# Tuning a nanobody against a ribosome silencing factor

Target, the ribosome silencing factor from Parolsenella: MTQPMDVAREAALAADAKKATDIVALDVRGLSDVADAIVVCTAANSRLASSVVDEVEDRLRSRFGLSALSVTGENDGPWVLADFGDVLVHVFSPEGRDYYRIERLWGDAPAIDVAFED

Starting nanobody: QVQLQESGGGLVQAGGSLRLSCAASEHSFDFESLGWFRQAPGKEREFVAAIMWKLKIRYYADSVKGRFTISRDNAKRTQYLQMSSLKPEDTAVYYCAAADRPVTSYAPDEWDYWGQGTQVTVSS

The two are predicted to dock like this:
């Protein structure tokens, strides 16, 4: 029914619409036992991080009927996780993104093609 | 001071399986990051696996990917390393480690708490 790669693409597009930067979507099937796709992005401040999470939630609910199972992390902290089951969305502060560099943990993962709107 | 205690080590034939356990000695066990390292004779302690359980991240050294699985049982406050398809080169003392913060580094000095180690020997 709903394809995790399509969900990840929509989450990445939602993050882009709210001015997140350094957006990466990764196909982690075979590399992760908790998800099929990971979306990683950077939000310049806590207000933007909240806006990104809200937009992702709104779009995934609207397009796929999909709600977050949980949202973990502080809005003003370096790292927020929105968990949609097969798709995990990680939102970092700029400092958190540089310090943790979590996409290196899945360096073998193929990138998911996302057609960002210009 | 929190001390970690490993168990489950032993002797196993190549191709076999073992499950290691790690528990805290005295305190409520709610570390953010949990990990395993190993040290073979004459070698440096090397990273094996880690979990940031709240953030849903598990990561592994390349040499063990697909064969080892790290997990946590919140009810028992215990972390586990399930080892399968064991090879003689997996022979080492295995140490559990923990930190009160997310850790994405393979470096041992990023980890705050350590166990005493448990021997795993894989016979050829």
């Amino acid at each position: 029914m709903t394809q995790p790669m399509d969900v990840a693409r929509e989450a990445a597009l939602a993050a882009d619409a709210k001015k997140a930067t350094d957006i990466v979507a990764l196909d982690v099937r075979g590399l992760s036992d908790v998800a099929d796709a990971i979306v990683v992005c950077t939000a310049a401040n806590s207000r933007l991080a909240s806006s990104v999470v809200d937009e992702v939630e709104d779009r995934l609910r609207s397009r796929f009927g999909l709600s977050a199972l949980s949202v973990t992390g502080e809005n003003d902290g370096p790292w927020v996780l929105a968990d949609f089951g097969d798709v995990l969305v990680h939102v970092f502060s700029p400092e958190g993104r540089d310090y943790y560099r979590i996409e290196r943990l899945w360096g073998d993962a193929p990138a998911i093609d996302v057609a960002f709107e210009d | 001071q929190v001390q970690l205690q490993e168990s489950g080590g032993g002797l196993v034939q190549a191709g076999g399986s073992l499950r290691l356990s790690c528990a805290a000695s005295e305190h409520s066990f709610d570390f953010e990051s949990l990990g395993w390292f190993r040290q073979a004779p004459g070698k440096e302690r090397e990273f094996v696996a880690a979990i940031m359980w709240k953030l849903k991240i598990r990561y592994y050294a390349d040499s063990v990917k697909g064969r080892f699985t790290i997990s946590r049982d919140n009810a028992k406050r215990t972390q586990y390393l399930q080892m399968s398809s064991l090879k003689p080169e997996d022979t080492a003392v295995y140490y559990c480690a923990a930190a009160d913060r997310p850790v994405t580094s393979y470096a041992p000095d990023e980890w705050d708490y350590w166990g005493q180690g448990t021997q795993v020997t894989v016979s050829s």

The site combines a strand surface around the target's Trp79 and Leu81, helical residues including Tyr100 and Leu105, and loops carrying Asp33 and Trp106. The nanobody meets it with its CDR2 and CDR3 loops. Numbering runs sequentially along each chain, without an antibody numbering scheme.

All structures and binding effects here are computed and would need experiments to confirm them. Each candidate edits the nanobody and is compared with the parent sequence, the best design up to that point.

## 1. What does Thr104→Ala + Tyr106→Phe do in CDR3?

Prediction: The pair scores below the parent sequence. Thr104 normally packs against the target's Tyr100 and hydrogen-bonds to its backbone, while Tyr106 has no steady contact. Losing the threonine hydroxyl is a plausible cost, but the candidate has no reliable pose and neither edit is isolated.

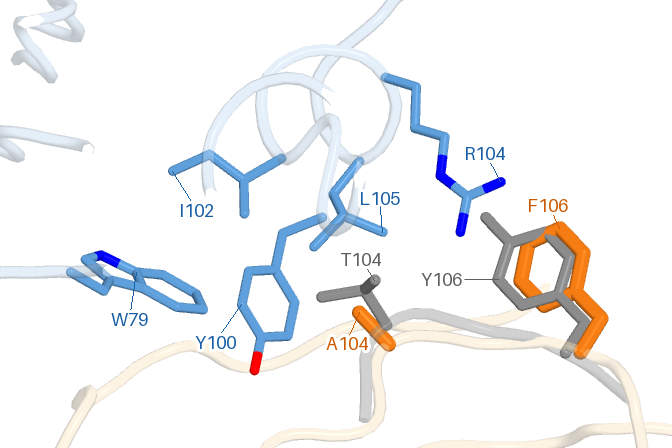
Thr104→Ala + Tyr106→Phe laid onto the parent's pose near target Tyr100 and Arg104, with old side chains gray, new ones orange and target residues blue. Here and below, any dashes link polar atoms that lie close in one sampled model; the description keeps to bonds found in a majority of the models.

## 2. How does Lys56→Pro + Tyr106→Leu fare?

Prediction: These edits are strongly deleterious. In the parent sequence, Lys56 rests on the target's Leu81 and forms a salt bridge with its Asp83. Proline removes the charge and restricts the CDR2 backbone. With no dependable pose, its effect cannot be separated from that of Leu106.

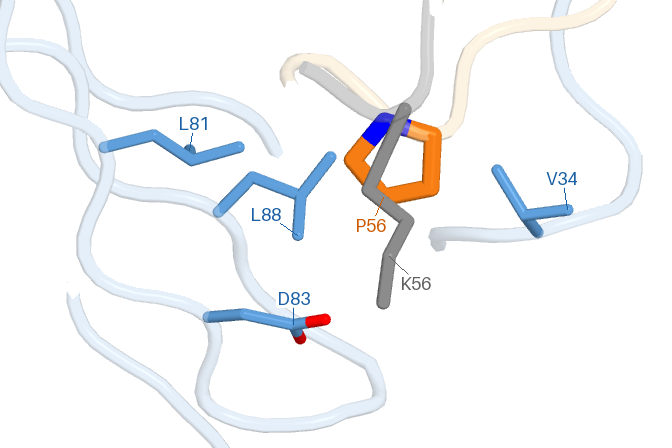
Lys56→Pro near target Leu81 and Asp83.

## 3. Does Leu55→Ile matter?

Prediction: It scores below the parent sequence. Leu55 lies against the target's Trp79, and the isoleucine version cannot be placed with confidence. The two are isomers, so shape is the likely issue: isoleucine branches right beside the backbone.

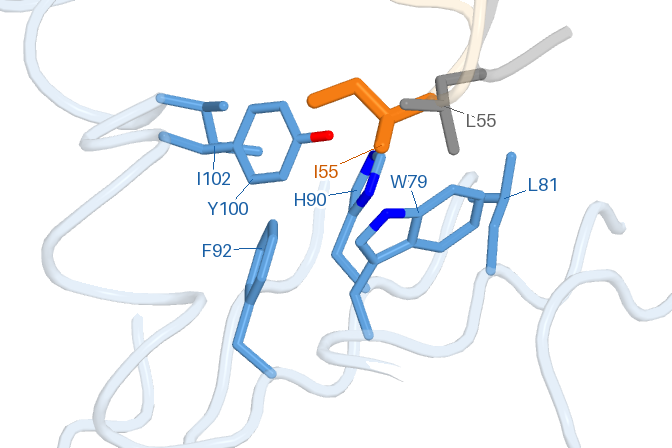
Leu55→Ile near target Trp79 and Leu81.

## 4. What about Leu55→Phe + Pro102→Tyr?

Prediction: This candidate scores far above the parent sequence and takes its place. Where leucine met only Trp79, Phe55 spreads across the target's Thr72, Trp79, Val80 and Leu81. Tyr102 keeps proline's partners, the target's Trp79 and Tyr100. Rings plausibly suit this largely nonpolar, aromatic surface, though the edits share the credit here.

Elsewhere, the binder's Arg58 reaches target Val34 and its framework Tyr60 hydrogen-bonds to target Asp33, while Thr104 stops packing on target Tyr100.

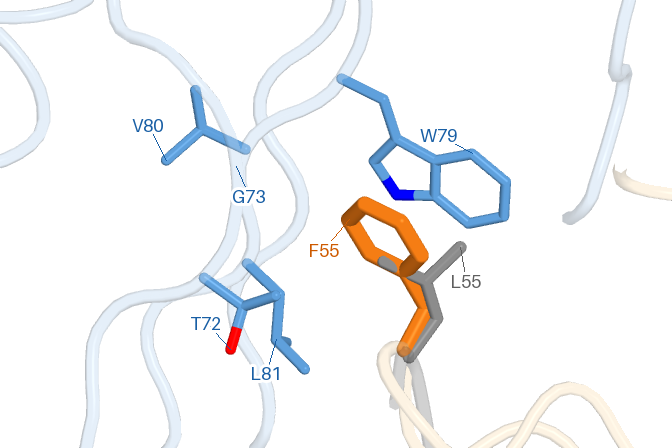
Leu55→Phe beside target Thr72, Trp79, Val80 and Leu81.

## 5. What follows from Tyr102→Pro + Thr104→Ser?

Prediction: The combination is deleterious. Proline again touches the target's Trp79 and Tyr100. Serine preserves the hydrogen bonds involving backbone but drops threonine's additional one to target Arg104, and the binder's Tyr60 no longer packs on target Asp33. Either smaller side chain could be responsible.

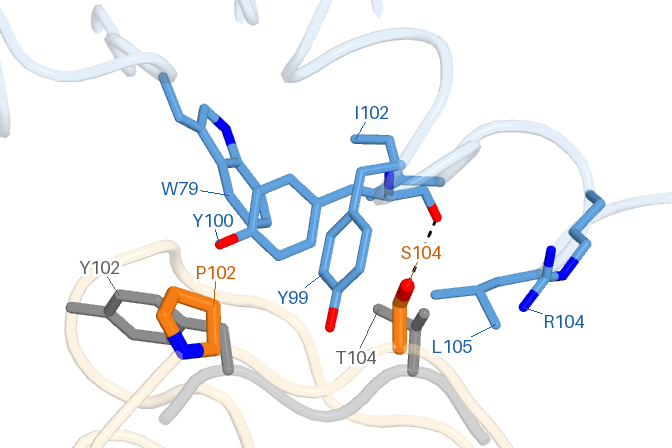
Tyr102→Pro + Thr104→Ser near target Trp79, Tyr100 and Arg104.

## 6. What is the effect of Trp53→Glu?

Prediction: The edit is beneficial and is carried forward. Neither side chain makes steady contact with the target. Nearby, the binder's Lys54 settles against target Thr72, while Lys56 loses its salt bridge to target Asp83. These shifts do not clearly explain the gain, which may be indirect.

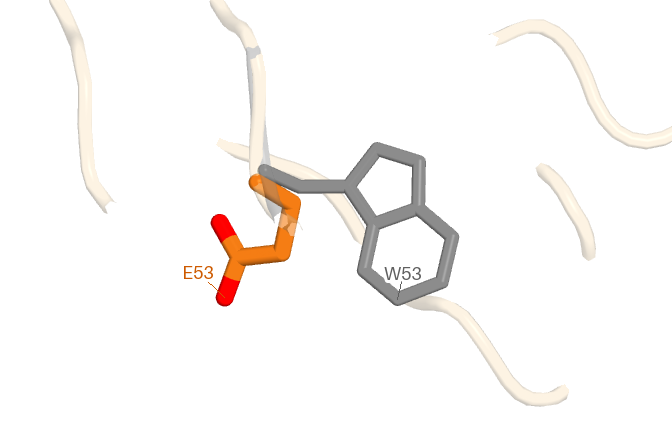
Trp53→Glu, with no target residue close enough to draw.

## 7. How does Phe55→Leu + Asp100→Arg compare?

Prediction: It scores far below the parent sequence. Leucine holds on to the target's Trp79 but gives up Thr72 and Leu81. The binder's Lys54 also leaves Thr72, although Lys56 regains its salt bridge. Binder position 100 has no steady contact with either charge, so reduced coverage at 55 is the more visible explanation, without being isolated.

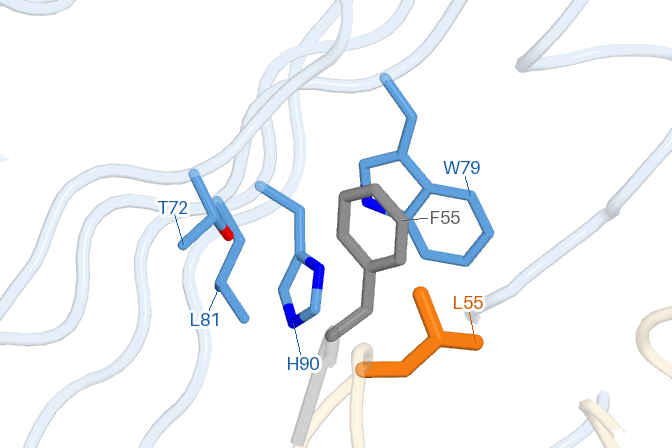
Phe55→Leu near target Thr72, Trp79 and Leu81.

## 8. What happens with Met52→Ile?

Prediction: Isoleucine scores above methionine, and this candidate becomes the parent sequence. Both pack against the target's Trp79, so no new partner accounts for the difference. A stiffer, branched side chain may hold that contact more steadily.

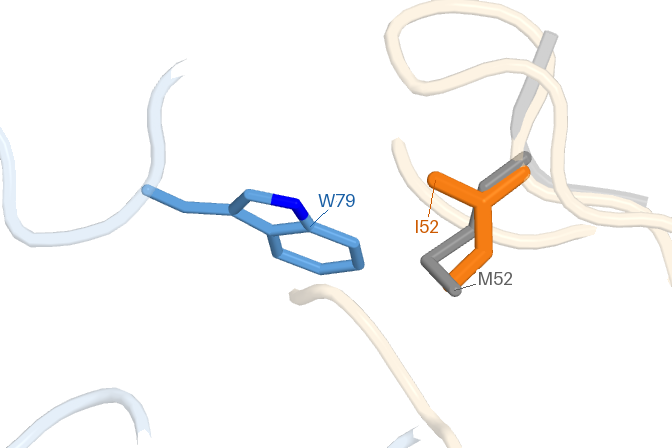
Met52→Ile beside target Trp79.

## 9. What comes of Ile57→Trp + Tyr59→Trp?

Prediction: Together they are strongly deleterious. Ile57 touches the target's Trp79 and Trp106; tryptophan keeps both and adds Ile38, Ile102 and Leu105. At binder position 59, either ring rests on target Leu105. The longer list of neighbors does not explain the drop, though crowding by the bulkier rings might.

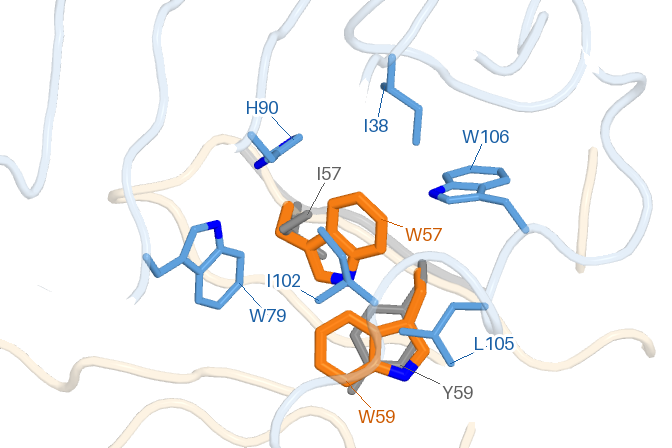
Ile57→Trp + Tyr59→Trp among target Ile38, Trp79, Ile102, Leu105 and Trp106.

## 10. Does Tyr102→Phe make a difference?

Prediction: The edit is about neutral, and the parent sequence keeps tyrosine. Phenylalanine packs against the same target residues, Trp79 and Tyr100. This suggests that the ring does the work and the hydroxyl is dispensable.

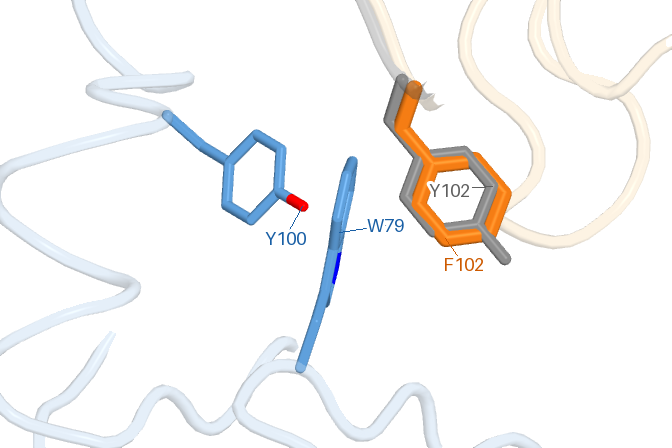
Tyr102→Phe beside target Trp79 and Tyr100.

## 11. How does CDR3 respond to Thr104→Pro?

Prediction: The candidate scores far below the parent sequence. Proline retains packing with the target's Tyr100 and Leu105 and adds Ile102, but it cannot donate a hydrogen bond to the Tyr100 backbone. The binder's Ile52 also slips off target Trp79. Extra nonpolar contact seems a poor substitute for the hydroxyl, and proline may distort the loop too.

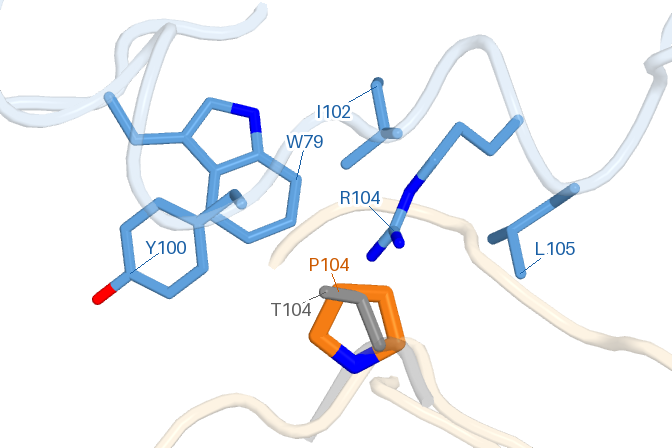
Thr104→Pro near target Tyr100, Ile102 and Leu105.

## 12. Where does Phe55→Met land?

Prediction: It scores about level with the parent sequence, which stays unchanged. Methionine covers the target's Thr72, Trp79 and Leu81, as phenylalanine does, and also reaches Val80. The binder's Lys56 picks up target Leu88 and Thr104 picks up Trp79, while Lys54 leaves Thr72. Reach appears to matter more than aromaticity at 55.

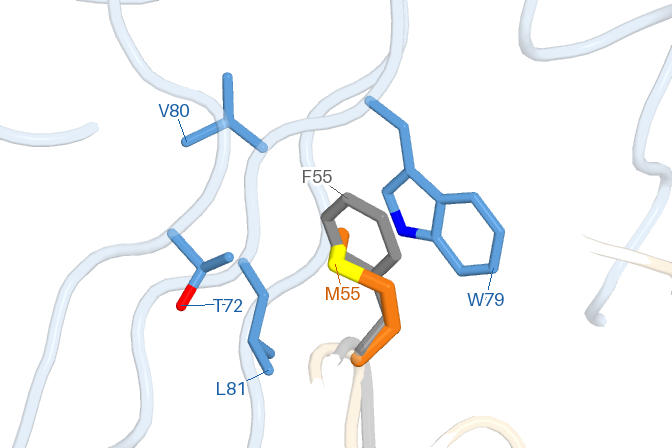
Phe55→Met beside target Thr72, Trp79, Val80 and Leu81.

## 13. What does Ile57→Asp do?

Prediction: Aspartate is strongly deleterious. Isoleucine nestles against the target's Trp79 and Trp106, and no credible pose emerges once it is replaced. Pressing a carboxylate against those rings would probably cost it its water without offering a charged partner.

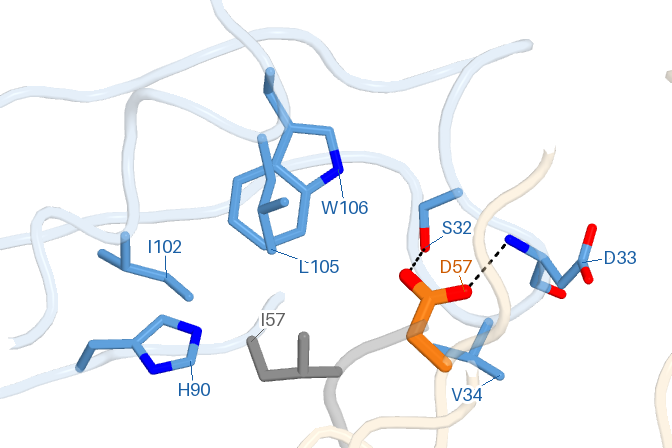
Ile57→Asp near target Asp33, His90 and Trp106.

## 14. How about Tyr102→Phe + Tyr106→Trp?

Prediction: This pair scores far below the parent sequence. The binder's Tyr102 sits on target Trp79 and Tyr100, its Tyr106 only grazes target Leu105, and the edited complex has no trustworthy pose. Since Phe102 alone is neutral, suspicion falls on the tryptophan, which may disturb the shape of CDR3.

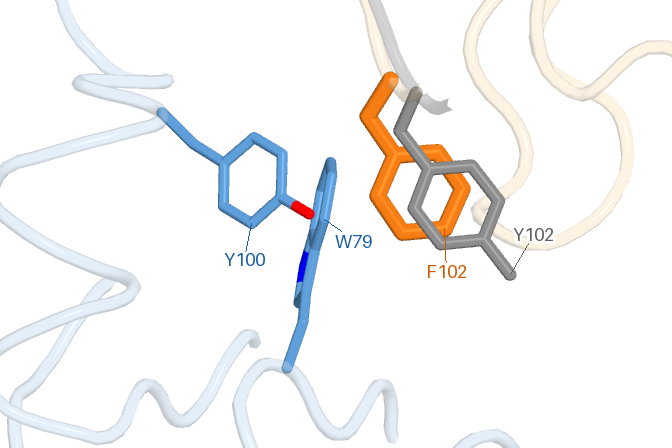
Tyr102→Phe near target Trp79 and Tyr100.

## 15. What is the result of Tyr59→Asp?

Prediction: The effect is strongly deleterious. Tyrosine lays its ring on the target's Leu105, whereas the aspartate candidate finds no settled pose. A short, charged side chain is probably a poor cover for that leucine.

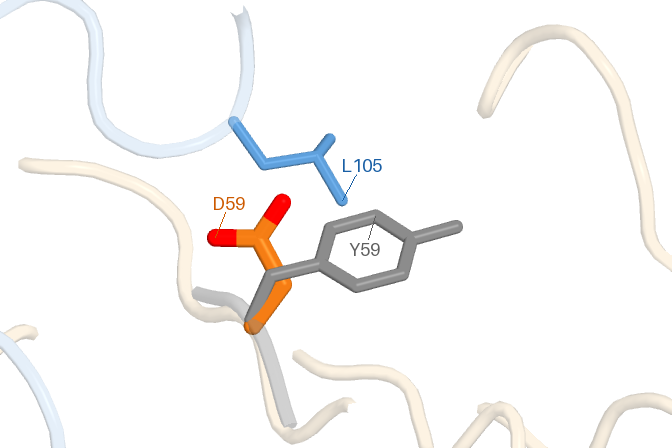
Tyr59→Asp laid onto the parent's pose near target Leu105.

## 16. How does Tyr102→Phe + Ser105→Tyr perform?

Prediction: It scores far below the parent sequence. The binder's Ser105 just brushes target Arg104, and tyrosine there does no more than brush Leu105. Meanwhile, Phe102 keeps target Tyr100 but trades Trp79 for Leu105. Phe102 alone makes no such move, so the added bulk at 105 likely displaces the loop.

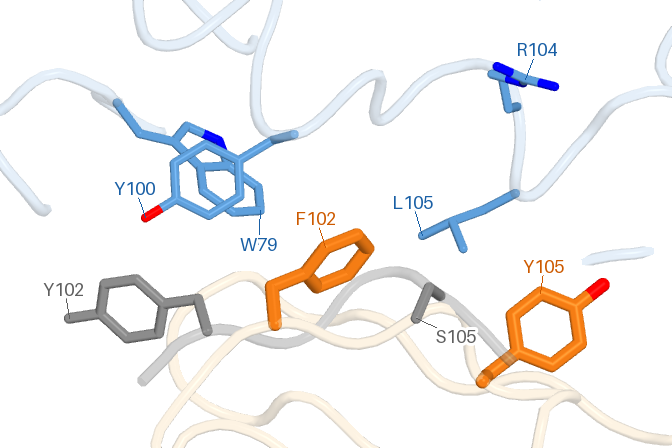
Tyr102→Phe + Ser105→Tyr near target Trp79, Tyr100, Arg104 and Leu105.

## 17. What changes with Tyr59→Arg + Tyr102→His?

Prediction: The two edits are strongly deleterious. The pose shifts, and Arg59 exchanges tyrosine's packing on target Leu105 for a hydrogen bond to its backbone, a salt bridge with Asp108, and contact with Leu31 and Trp106. His102 keeps target Tyr100 but loses Trp79.

The binder's Ile52 also leaves Trp79, and Lys54 and Phe55 move from Thr72 to other target residues. The new polar bonds apparently fail to repay the disrupted packing, though either edit could be the cause.

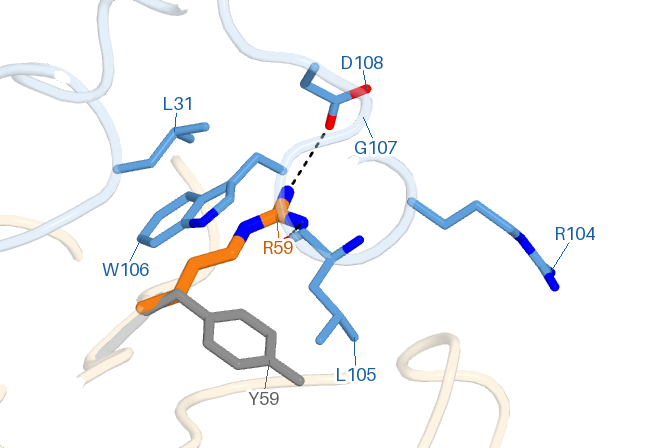
Tyr59→Arg near target Leu31, Leu105, Trp106 and Asp108, with the parent laid onto the new pose.

## 18. What does Phe55→Ile bring?

Prediction: Isoleucine scores far below phenylalanine. It still touches the target's Trp79 and Leu81 but falls short of Thr72. The binder's Ile52 loses Trp79 as Thr104 gains it, and Asp62 moves away from the like-charged target Asp108. As with leucine, a shorter, branched side chain seems unable to span the patch.

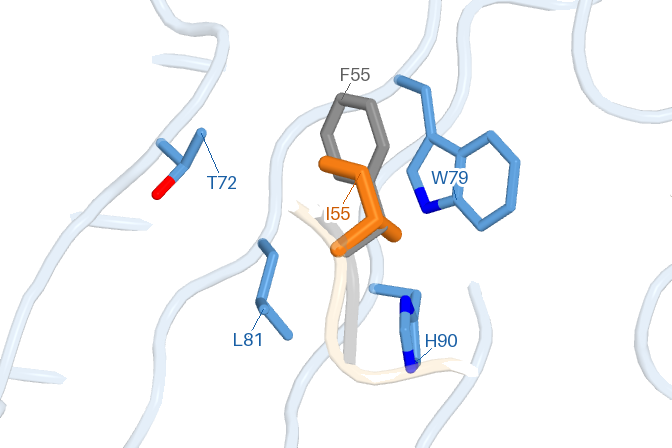
Phe55→Ile near target Thr72, Trp79 and Leu81.

## The resulting design

The best design is candidate 8, carrying Met52→Ile + Trp53→Glu + Leu55→Phe + Pro102→Tyr. It scores far above the starting nanobody and has a confidently predicted interface.

Its sequence: QVQLQESGGGLVQAGGSLRLSCAASEHSFDFESLGWFRQAPGKEREFVAAIIEKFKIRYYADSVKGRFTISRDNAKRTQYLQMSSLKPEDTAVYYCAAADRYVTSYAPDEWDYWGQGTQVTVSS

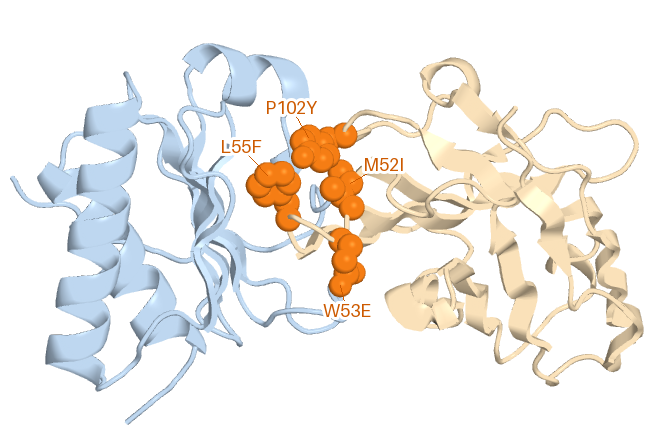
The final complex, with the target pale blue, the binder pale orange and side chains that differ from the start as orange spheres.

## What this target wants

The predictions favor a nonpolar cluster around the target's Trp79, built from binder positions 52, 55, 57 and 102. Isoleucine suits 52 and 57. Position 55 needs enough reach to span the target's Thr72, Trp79 and Leu81, which phenylalanine and methionine both supply. At 102, tyrosine and phenylalanine serve about equally well.

Around that cluster, the favored binder keeps Tyr59 on target Leu105 and Thr104 hydrogen-bonded to the backbone of target Tyr100. Its Arg58 and Tyr60 engage target Asp33, and Lys56 pairs with target Asp83, though none of these is tested alone. Glutamate is preferred to tryptophan at 53, despite making no steady contact.

The predictions argue against isoleucine or leucine at 55, aspartate at 57 or 59, and proline at 104. Paired edits also caution against tryptophans at 57 and 59 together, and against extra bulk at binder positions 105 and 106. Added contacts alone do not ensure a better prediction: the favored designs preserve both the packing around Trp79 and the hydrogen bond beside it.